# A minibinder against a Sulfurovum transposase

The target is a transposase from Sulfurovum, or possibly one domain of it.

Target sequence: MEKMTLKAYAIKHKMSMFNVVKLVKSGKVKSETVEEEGKNVVYVFEEADLELPAENDEAVNGEEKPAGLLKRVAALENEVALLRKEIKDLKKLL

Starting binder: SNAYKRQMEDLTPILRDYPNDASDIMADLASEMHRKRDPGDRVAQSLIRMLRRLAGLPVGIAIQILEEIANVL

In silico complex, binder last:
Amino acid sequence: MEKMTLKAYAIKHKMSMFNVVKLVKSGKVKSETVEEEGKNVVYVFEEADLELPAENDEAVNGEEKPAGLLKRVAALENEVALLRKEIKDLKKLL
Amino acid sequence: SNAYKRQMEDLTPILRDYPNDASDIMADLASEMHRKRDPGDRVAQSLIRMLRRLAGLPVGIAIQILEEIANVL
Repeated sequence: MEKMTLKAYAIKHKMSMFNVVKLVKSGKVKSETVEEEGKNVVYVFEEADLELPAENDEAVNGEEKPAGLLKRVAALENEVALLRKEIKDLKKLL
Repeated sequence: SNAYKRQMEDLTPILRDYPNDASDIMADLASEMHRKRDPGDRVAQSLIRMLRRLAGLPVGIAIQILEEIANVL
């Protein structure tokens, strides 16, 4: 039985992680949540039968600057405001 | 049809149950929607933009906004 992350399974099977979670919740794919370094990591299992090396790697560099809690709060407030404006604009499309 | 409303409603409990994967789930869903959308579907375009922004927010805030989106749809 092969164990992989939720994201790796999604990439291997060419489906969104959203749909992988649906399979897990319906019981069609077995999963396990493991605590690693204070985080919960979700693993999924599959029978080892077909394995294709598919590598789509985008390195995501998240870097938090140490000064700027006030800047971070302001940025979050601005993002929420932009989202609520887009929701208002979405309502006009409907 | 309100398939988008159902999709957003399905997403909310998934983010609650998988908070540490929430950013990736939303970004990946936005990419799937982008690939599958009809070119003139402005509703899909709006949802894609919002999902990508939500992927950068704390999951609790993202869930709140997602519920607001579903209520409008």

All structures and binding effects described here are computed, not measured.

## L11P/R49K/L54A/P58R

In the starting binder, the first parent sequence, Leu11 of helix 1 rests on the target's Phe18. In helix 3, Arg49 forms a salt bridge with target Glu86 and Leu54 touches target Leu83, while loop residue Pro58 meets target Leu76.

The mutant is expected to hurt binding greatly, and no reliable complex emerges. Proline may disrupt helix 1 and alanine removes hydrophobic surface, but neither can be singled out.

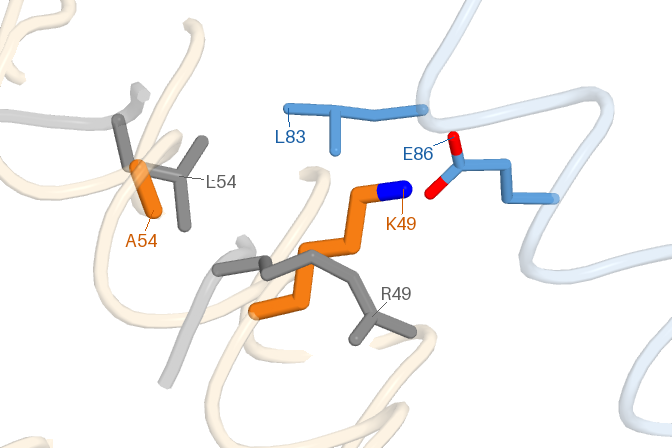
R49K and L54A near target Leu83 and Glu86, with old side chains gray, new ones orange and target residues blue. Each close-up shows one of several predicted models, with close polar atoms joined by dashes; the text counts only contacts that most of the models share.

## D28Y/S46H

Binder Asp28, in helix 2, lies against the target's Ser16 and Met17 and hydrogen-bonds to the Met17 backbone. Ser46, in helix 3, hydrogen-bonds to target Glu86.

Together the swaps are predicted to be deleterious. His46 keeps its bond and reaches target Leu93, but Tyr28 finds no lasting partner and helix 1 loses some contact with target Phe18 and Lys22. The ring may be too bulky for a site beside the target's backbone.

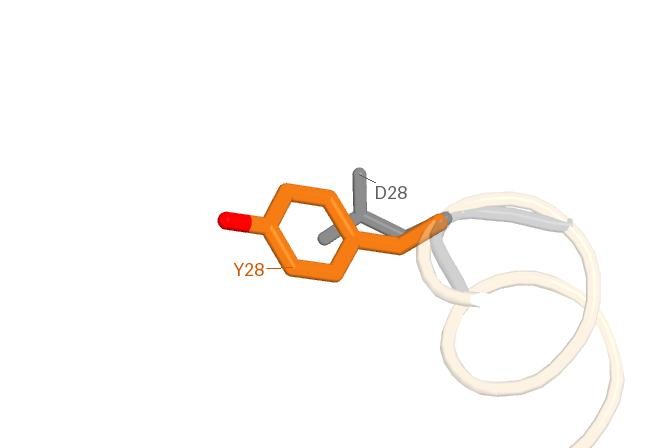
D28Y, with the old binder laid onto the new pose and no target residue close enough to draw.

## S46A/V72Y

These swaps replace binder Ser46, the partner of target Glu86, and Val72, which sits in helix 4 against target Ile87 and Lys91.

This mutant is also expected to hurt. Tyr72 touches the same residues as valine, while Ala46 only grazes the target. The lost hydrogen bond or the added bulk could be responsible.

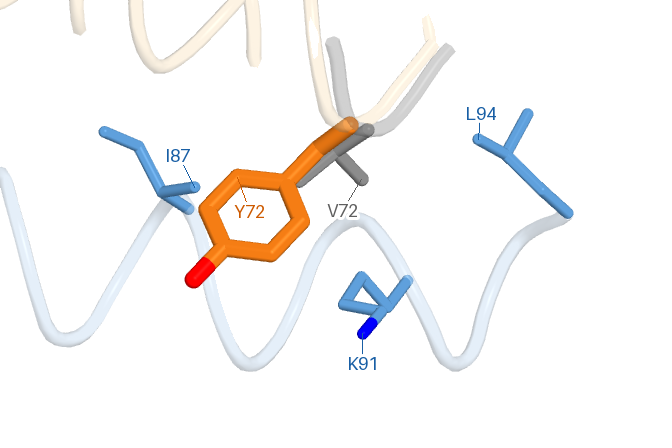
V72Y beside target Ile87, Lys91 and Leu94.

## D17G/D28N

Binder Asp17, at the end of helix 1, pairs with target Lys25, and Asp28 holds the backbone of target Met17.

The predicted effect is neutral, so the parent sequence stays. Gly17 gives up the salt bridge, while Asn28 reproduces the aspartate's contacts. Position 28 apparently needs no charge to make its hydrogen bond.

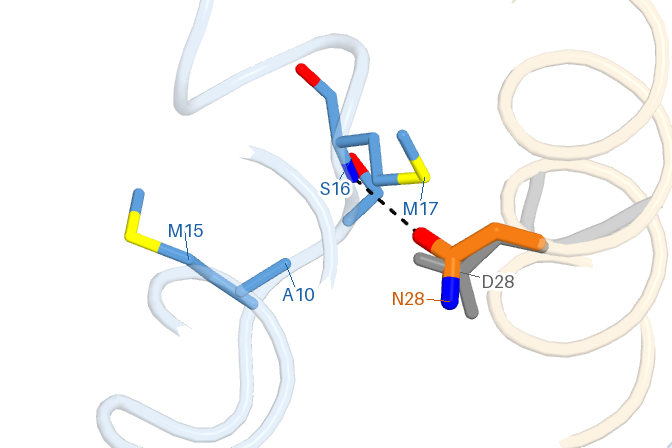
D28N beside target Met15, Ser16 and Met17.

## D21N/D28S/R49Y/L73I

Besides Asp28 and Arg49, bonded to target Met17 and Glu86, this mutant changes binder Asp21, a loop residue touching target Leu6, and terminal Leu73, which covers target Leu90 and Leu94.

Binding is expected to change little, and the swaps are dropped. Ser28 hydrogen-bonds to the backbone of target Met17 and Phe18, again suggesting that a small polar group fits. Asn21 adds contact with target Met17, Ile73 preserves the leucine's contacts, and Tyr49 leans on Glu86 without a salt bridge.

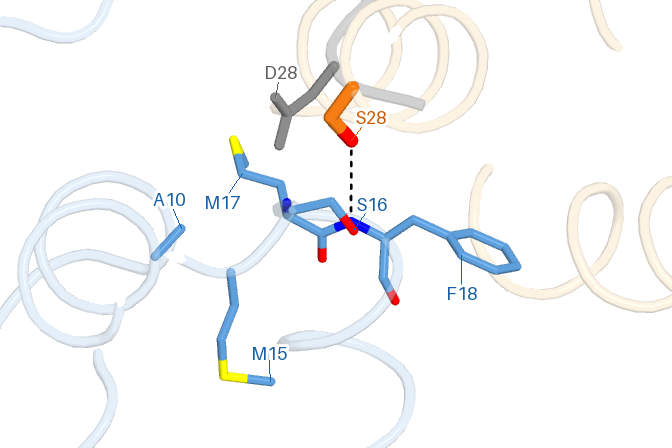
D28S beside target Ser16, Met17 and Phe18.

## L47Y/E68L

Binder Leu47, in helix 3, just brushes target Leu90. Glu68, in helix 4, forms a salt bridge with target Arg84.

The pair is predicted to be neutral and is not kept. Tyr47 settles against Leu90, while Leu68 makes no consistent contact. Either the salt bridge matters little or the new packing offsets its loss.

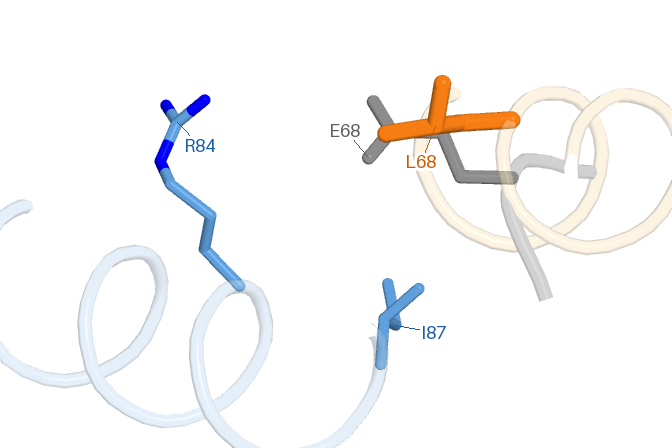
E68L near target Arg84 and Ile87.

## D28L/L47M

Here leucine replaces binder Asp28, the hydrogen-bond partner of target Met17, and methionine replaces Leu47 at the edge of target Leu90.

The swaps are expected to hurt. Met47 remains marginal, and Leu28 touches Met17 but cannot hydrogen-bond through its side chain. That missing polar group is the likelier cause.

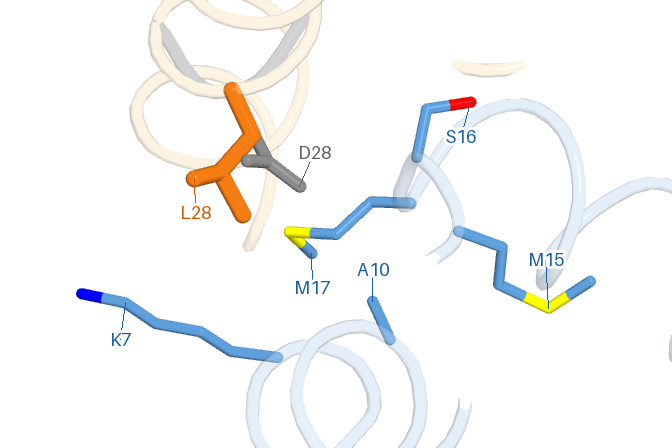
D28L beside target Met15, Ser16 and Met17.

## D21K/L47H/L57V/I65V

Binder Asp21 touches target Leu6, and Leu47 grazes target Leu90. Loop residue Leu57 meets target Glu79, and Ile65 in helix 4 lies on target Leu83 and Arg84.

The prediction is strongly deleterious, with no dependable binding arrangement. Both valines trim hydrophobic side chains and Lys21 reverses a charge, but their effects cannot be separated.

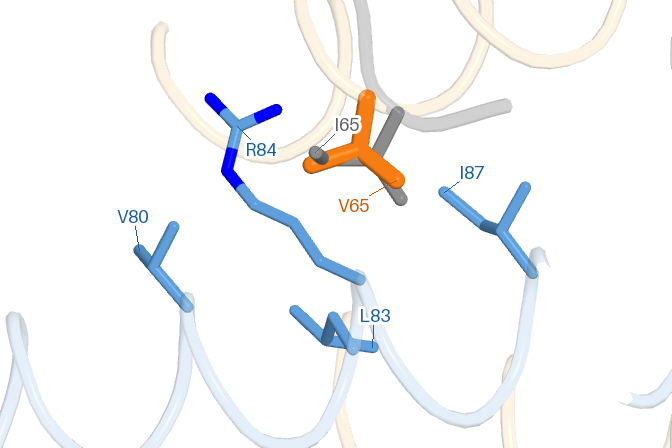
I65V near target Val80, Leu83, Arg84 and Ile87.

## S46H/R53K

In the binder's helix 3, Ser46 bonds to target Glu86, while Arg53 pairs with target Glu79 and lies across target Leu83.

This combination is predicted to be neutral, leaving the parent sequence unchanged. His46 retains the hydrogen bond, and Lys53 moves its salt bridge to Glu86. Histidine's acceptability here points toward Tyr28 as the trouble in D28Y/S46H.

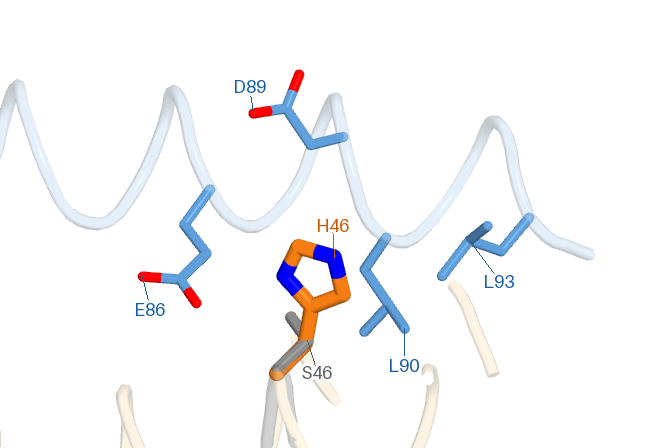
S46H beside target Glu86, Leu90 and Leu93.

## D10E/P58V

Binder Asp10, in helix 1, touches target Phe18 and pairs with target Lys22. Pro58 rests on target Leu76.

The swaps are expected neither to help nor to hurt, and are set aside. Glu10 keeps the salt bridge, suggesting that either acid serves. Val58 loses touch with the target at little apparent cost.

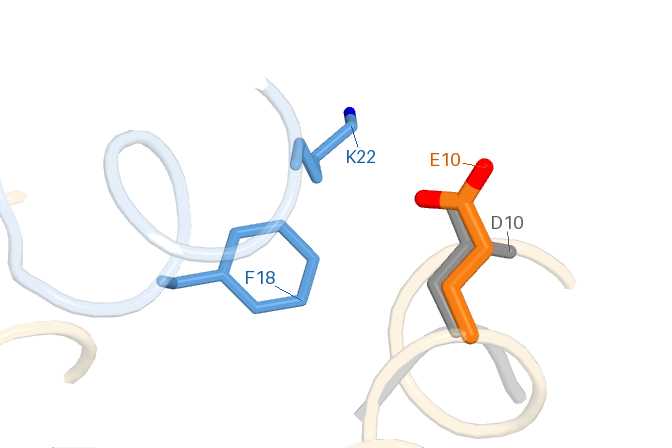
D10E beside target Phe18 and Lys22.

## N20D/D21Q

In the loop between the binder's first two helices, Asn20 hydrogen-bonds to the backbone of target Asn40, and Asp21 touches target Leu6.

The mutant is expected to help and becomes the parent sequence. Asp20 keeps the bond and adds contact with target Lys39. Gln21 also bonds to the Asn40 backbone and touches target Met17 and Val42. Its longer side chain probably helps fasten the loop to the target's strand, though the credit belongs to the pair.

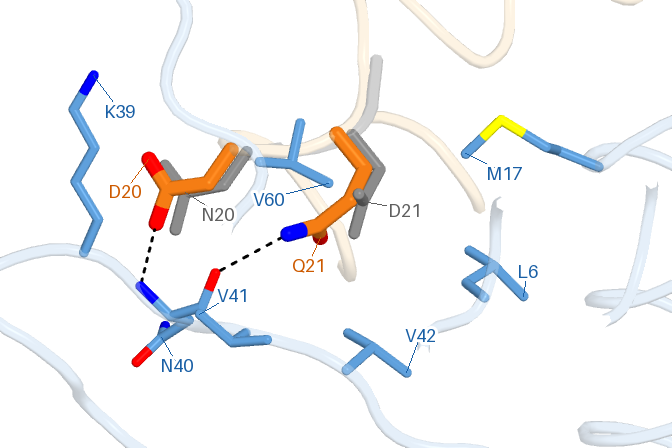
N20D and D21Q near target Met17, Lys39, Asn40 and Val42.

## Y18H/I25R/Q64R/E68M

Binder loop residue Tyr18 covers target Val21 and Val42, and Ile25 in helix 2 covers target Met17 and Phe18. In helix 4, Gln64 grazes target Arg84 and Glu68 pairs with it.

These swaps are predicted to be deleterious. Met68 reaches target Ile87, but His18, Arg25 and Arg64 make no stable contact. Polar replacements at 18 and 25 probably suit this hydrophobic patch poorly.

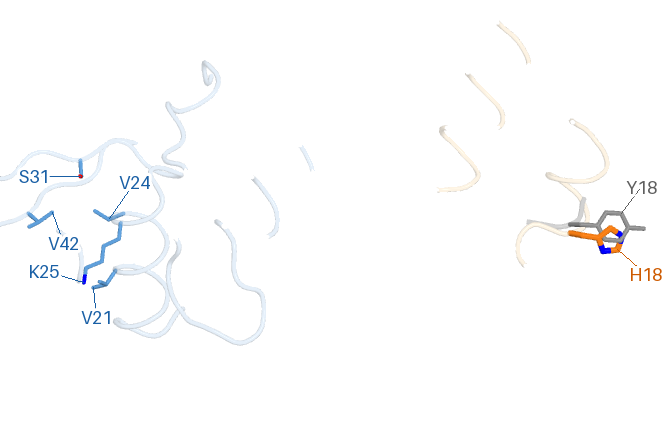
Y18H near target Val21, Lys25 and Val42.

## R49K/I69M/V72Y/L73F

Binder Arg49 pairs with target Glu86. Toward the binder's C-terminus, Ile69 touches target Ile87, Val72 touches Ile87, Leu90 and Lys91, and Leu73 touches Leu90 and Leu94.

The mutant is expected to hurt. Lys49 loses the salt bridge, Met69 shifts onto target Leu90, and both Tyr72 and Phe73 leave that leucine. The rings may fit poorly between the helices, although V72Y is never tested alone.

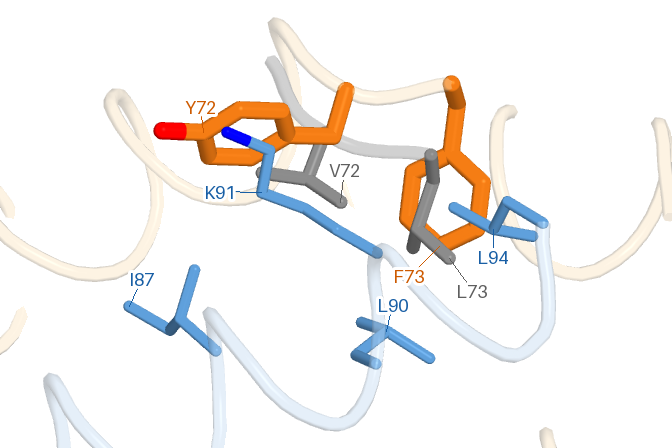
V72Y and L73F beside target Ile87, Leu90, Lys91 and Leu94.

## Q7M/L54M

Binder Gln7, in helix 1, lies against target Phe18, and Leu54, in helix 3, against target Leu83.

The methionines are predicted to be beneficial, and both enter the parent sequence. Their partners are unchanged, so the list of contacts offers no explanation. A flexible nonpolar chain may simply fit these hydrophobic surfaces better, especially in place of glutamine.

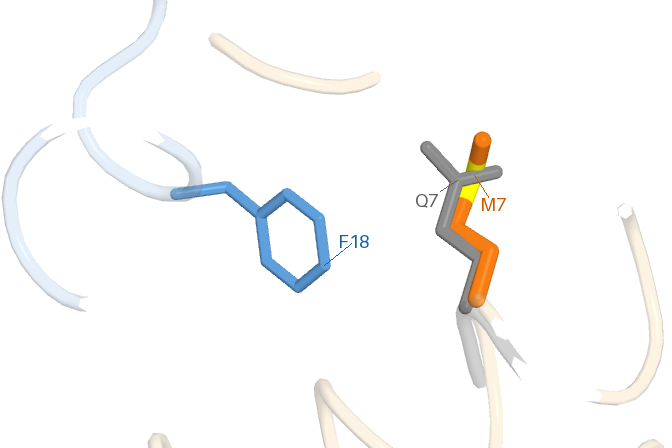
Q7M beside target Phe18.

## D28T/R53K

Binder Asp28 touches target Ser16 and bonds to the Met17 backbone. Arg53 now lies along target Glu79, Leu82 and Leu83, pairing with the glutamate.

This pair is expected to hurt. Thr28 keeps the hydrogen bond but not the packing, Lys53 disengages, and the binder shifts, bringing its His34 and Pro39 against the target's long helix. Since R53K was tolerated earlier, threonine's branched shape may be responsible, though the parent sequence has changed since then.

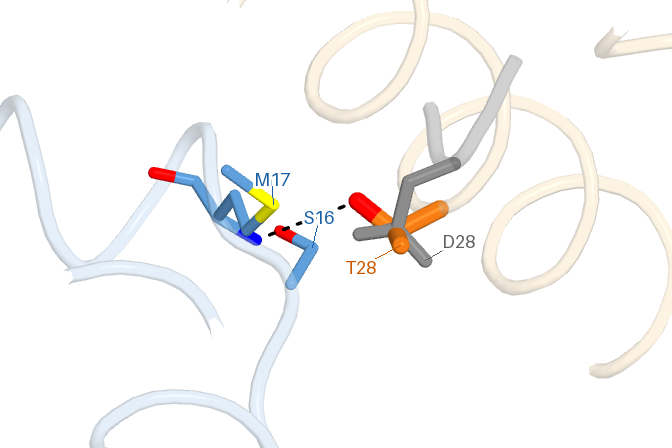
D28T near target Ser16 and Met17, with the old binder laid onto the new pose.

## D20A/R42K

Binder Asp20 touches target Lys39 and bonds to the Asn40 backbone. Arg42, in helix 3, rests on target Leu93.

A deleterious effect is predicted. Lys42 still meets Leu93, whereas Ala20 merely touches Asn40, losing both the hydrogen bond and Lys39. This suggests that the loop needs a polar anchor at 20.

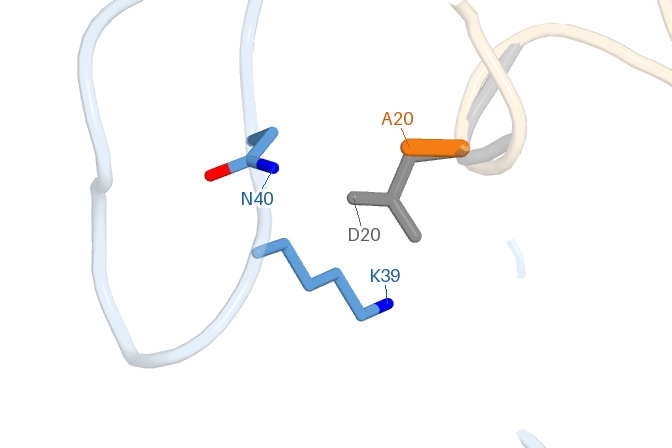
D20A beside target Lys39 and Asn40.

## Y18I/R53H/L57I/I65H

Binder Tyr18 covers target Val21 and Val42. On the target's long helix, binder Arg53 pairs with Glu79, Leu57 touches that same glutamate, and Ile65 meets Leu83 and Arg84.

The set is expected to help and is carried forward whole. Ile18 keeps both valines, and His53 hydrogen-bonds to Glu79. Ile57 extends to target Leu76 and Val80, while His65 trades Arg84 for Ile87. Broader hydrophobic contact is a plausible reason, though no swap is isolated.

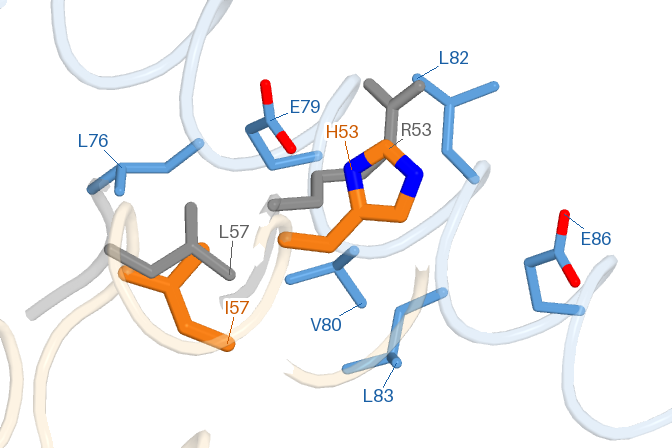
R53H and L57I near target Leu76, Glu79, Val80 and Leu83.

## I14F/D28M/I57V/L73W

Binder Ile14, in helix 1, nestles among target Phe18, Val21 and Lys25, and Asp28 bonds to target Met17. Ile57 spans target Leu76, Glu79 and Val80, and Leu73 touches target Leu90.

The mutant is expected to hurt severely, and no credible complex is found. Larger rings may crowd the interface, and Met28 lacks a good hydrogen-bonding group. Valine at 57 also featured in an earlier collapse, but the cause remains unresolved.

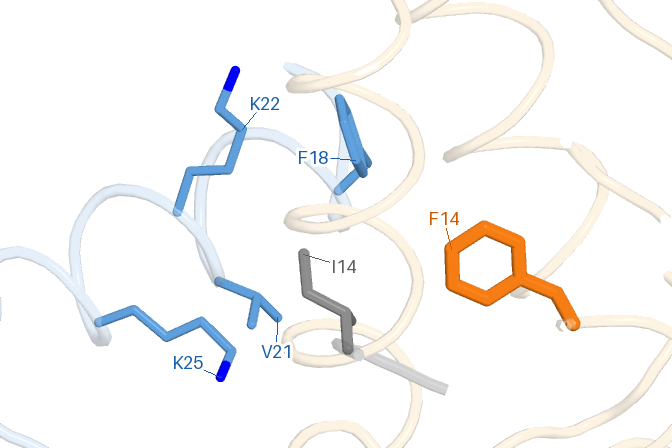
I14F laid onto the earlier design's pose, near target Phe18, Val21, Lys22 and Lys25.

## P13D/L15A/R37A/H53R

In the binder, Pro13 of helix 1 skims target Lys25, while nearby Leu15 and loop residue Arg37 have no regular target partner. His53 hydrogen-bonds to target Glu79.

The swaps are predicted to be beneficial and join the parent sequence. Arg53 restores the salt bridge, and binder Ile61 gains contact with target Leu76. Asp13 and the alanines stay peripheral. The charge pair may explain the gain, as may a steadier helix 1 without proline.

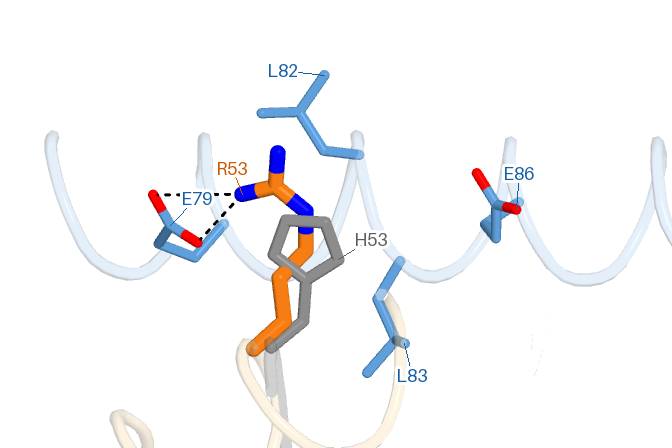
H53R beside target Glu79, Leu82, Leu83 and Glu86.

## The final design

This last mutant is the best overall, with a confidently modelled interface and much better predicted binding than the starting binder. It carries Q7M/P13D/L15A/Y18I/N20D/D21Q/R37A/L54M/L57I/I65H.

Final binder: SNAYKRMMEDLTDIARDIPDQASDIMADLASEMHRKADPGDRVAQSLIRMLRRMAGIPVGIAIQHLEEIANVL

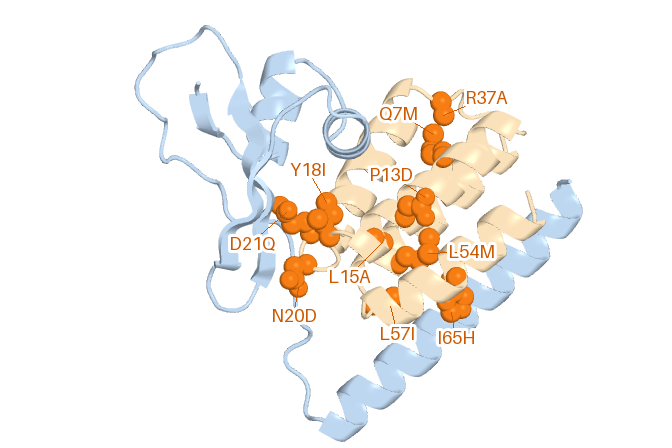
The whole final complex, with the target pale blue, the binder pale orange and side chains that differ from the start as orange spheres.

## What the target asks of a binder

The predictions favor hydrophobic coverage of two surfaces. Binder Met7, Leu11, Ile14, Ile18, Ile25 and Leu29 cover the patch formed by target Met17, Phe18, Val21 and Val42. Binder Val43, Met50, Met54, Ile57, Ile61, Ile69, Val72 and Leu73, joined by His65, follow the target's long helix from Leu76 to Leu94.

Among polar contacts, they favor Asp20 and Gln21 against the backbone of the target's strand, a small unbranched hydrogen-bonding residue at binder position 28, and a donor at 46 for target Glu86. Arginine at 53 suits target Glu79, and either acid at 10 suits target Lys22. The salt bridges from binder positions 17, 49 and 68 appear more negotiable.

The predictions disfavor bulky or nonpolar residues at binder position 28, alanine at 20 and polar replacements at 18 and 25. Proline at 11, valine at 57 and large rings at 14, 72 or 73 also warrant caution. Each was tested only alongside other swaps, so these warnings remain inferences.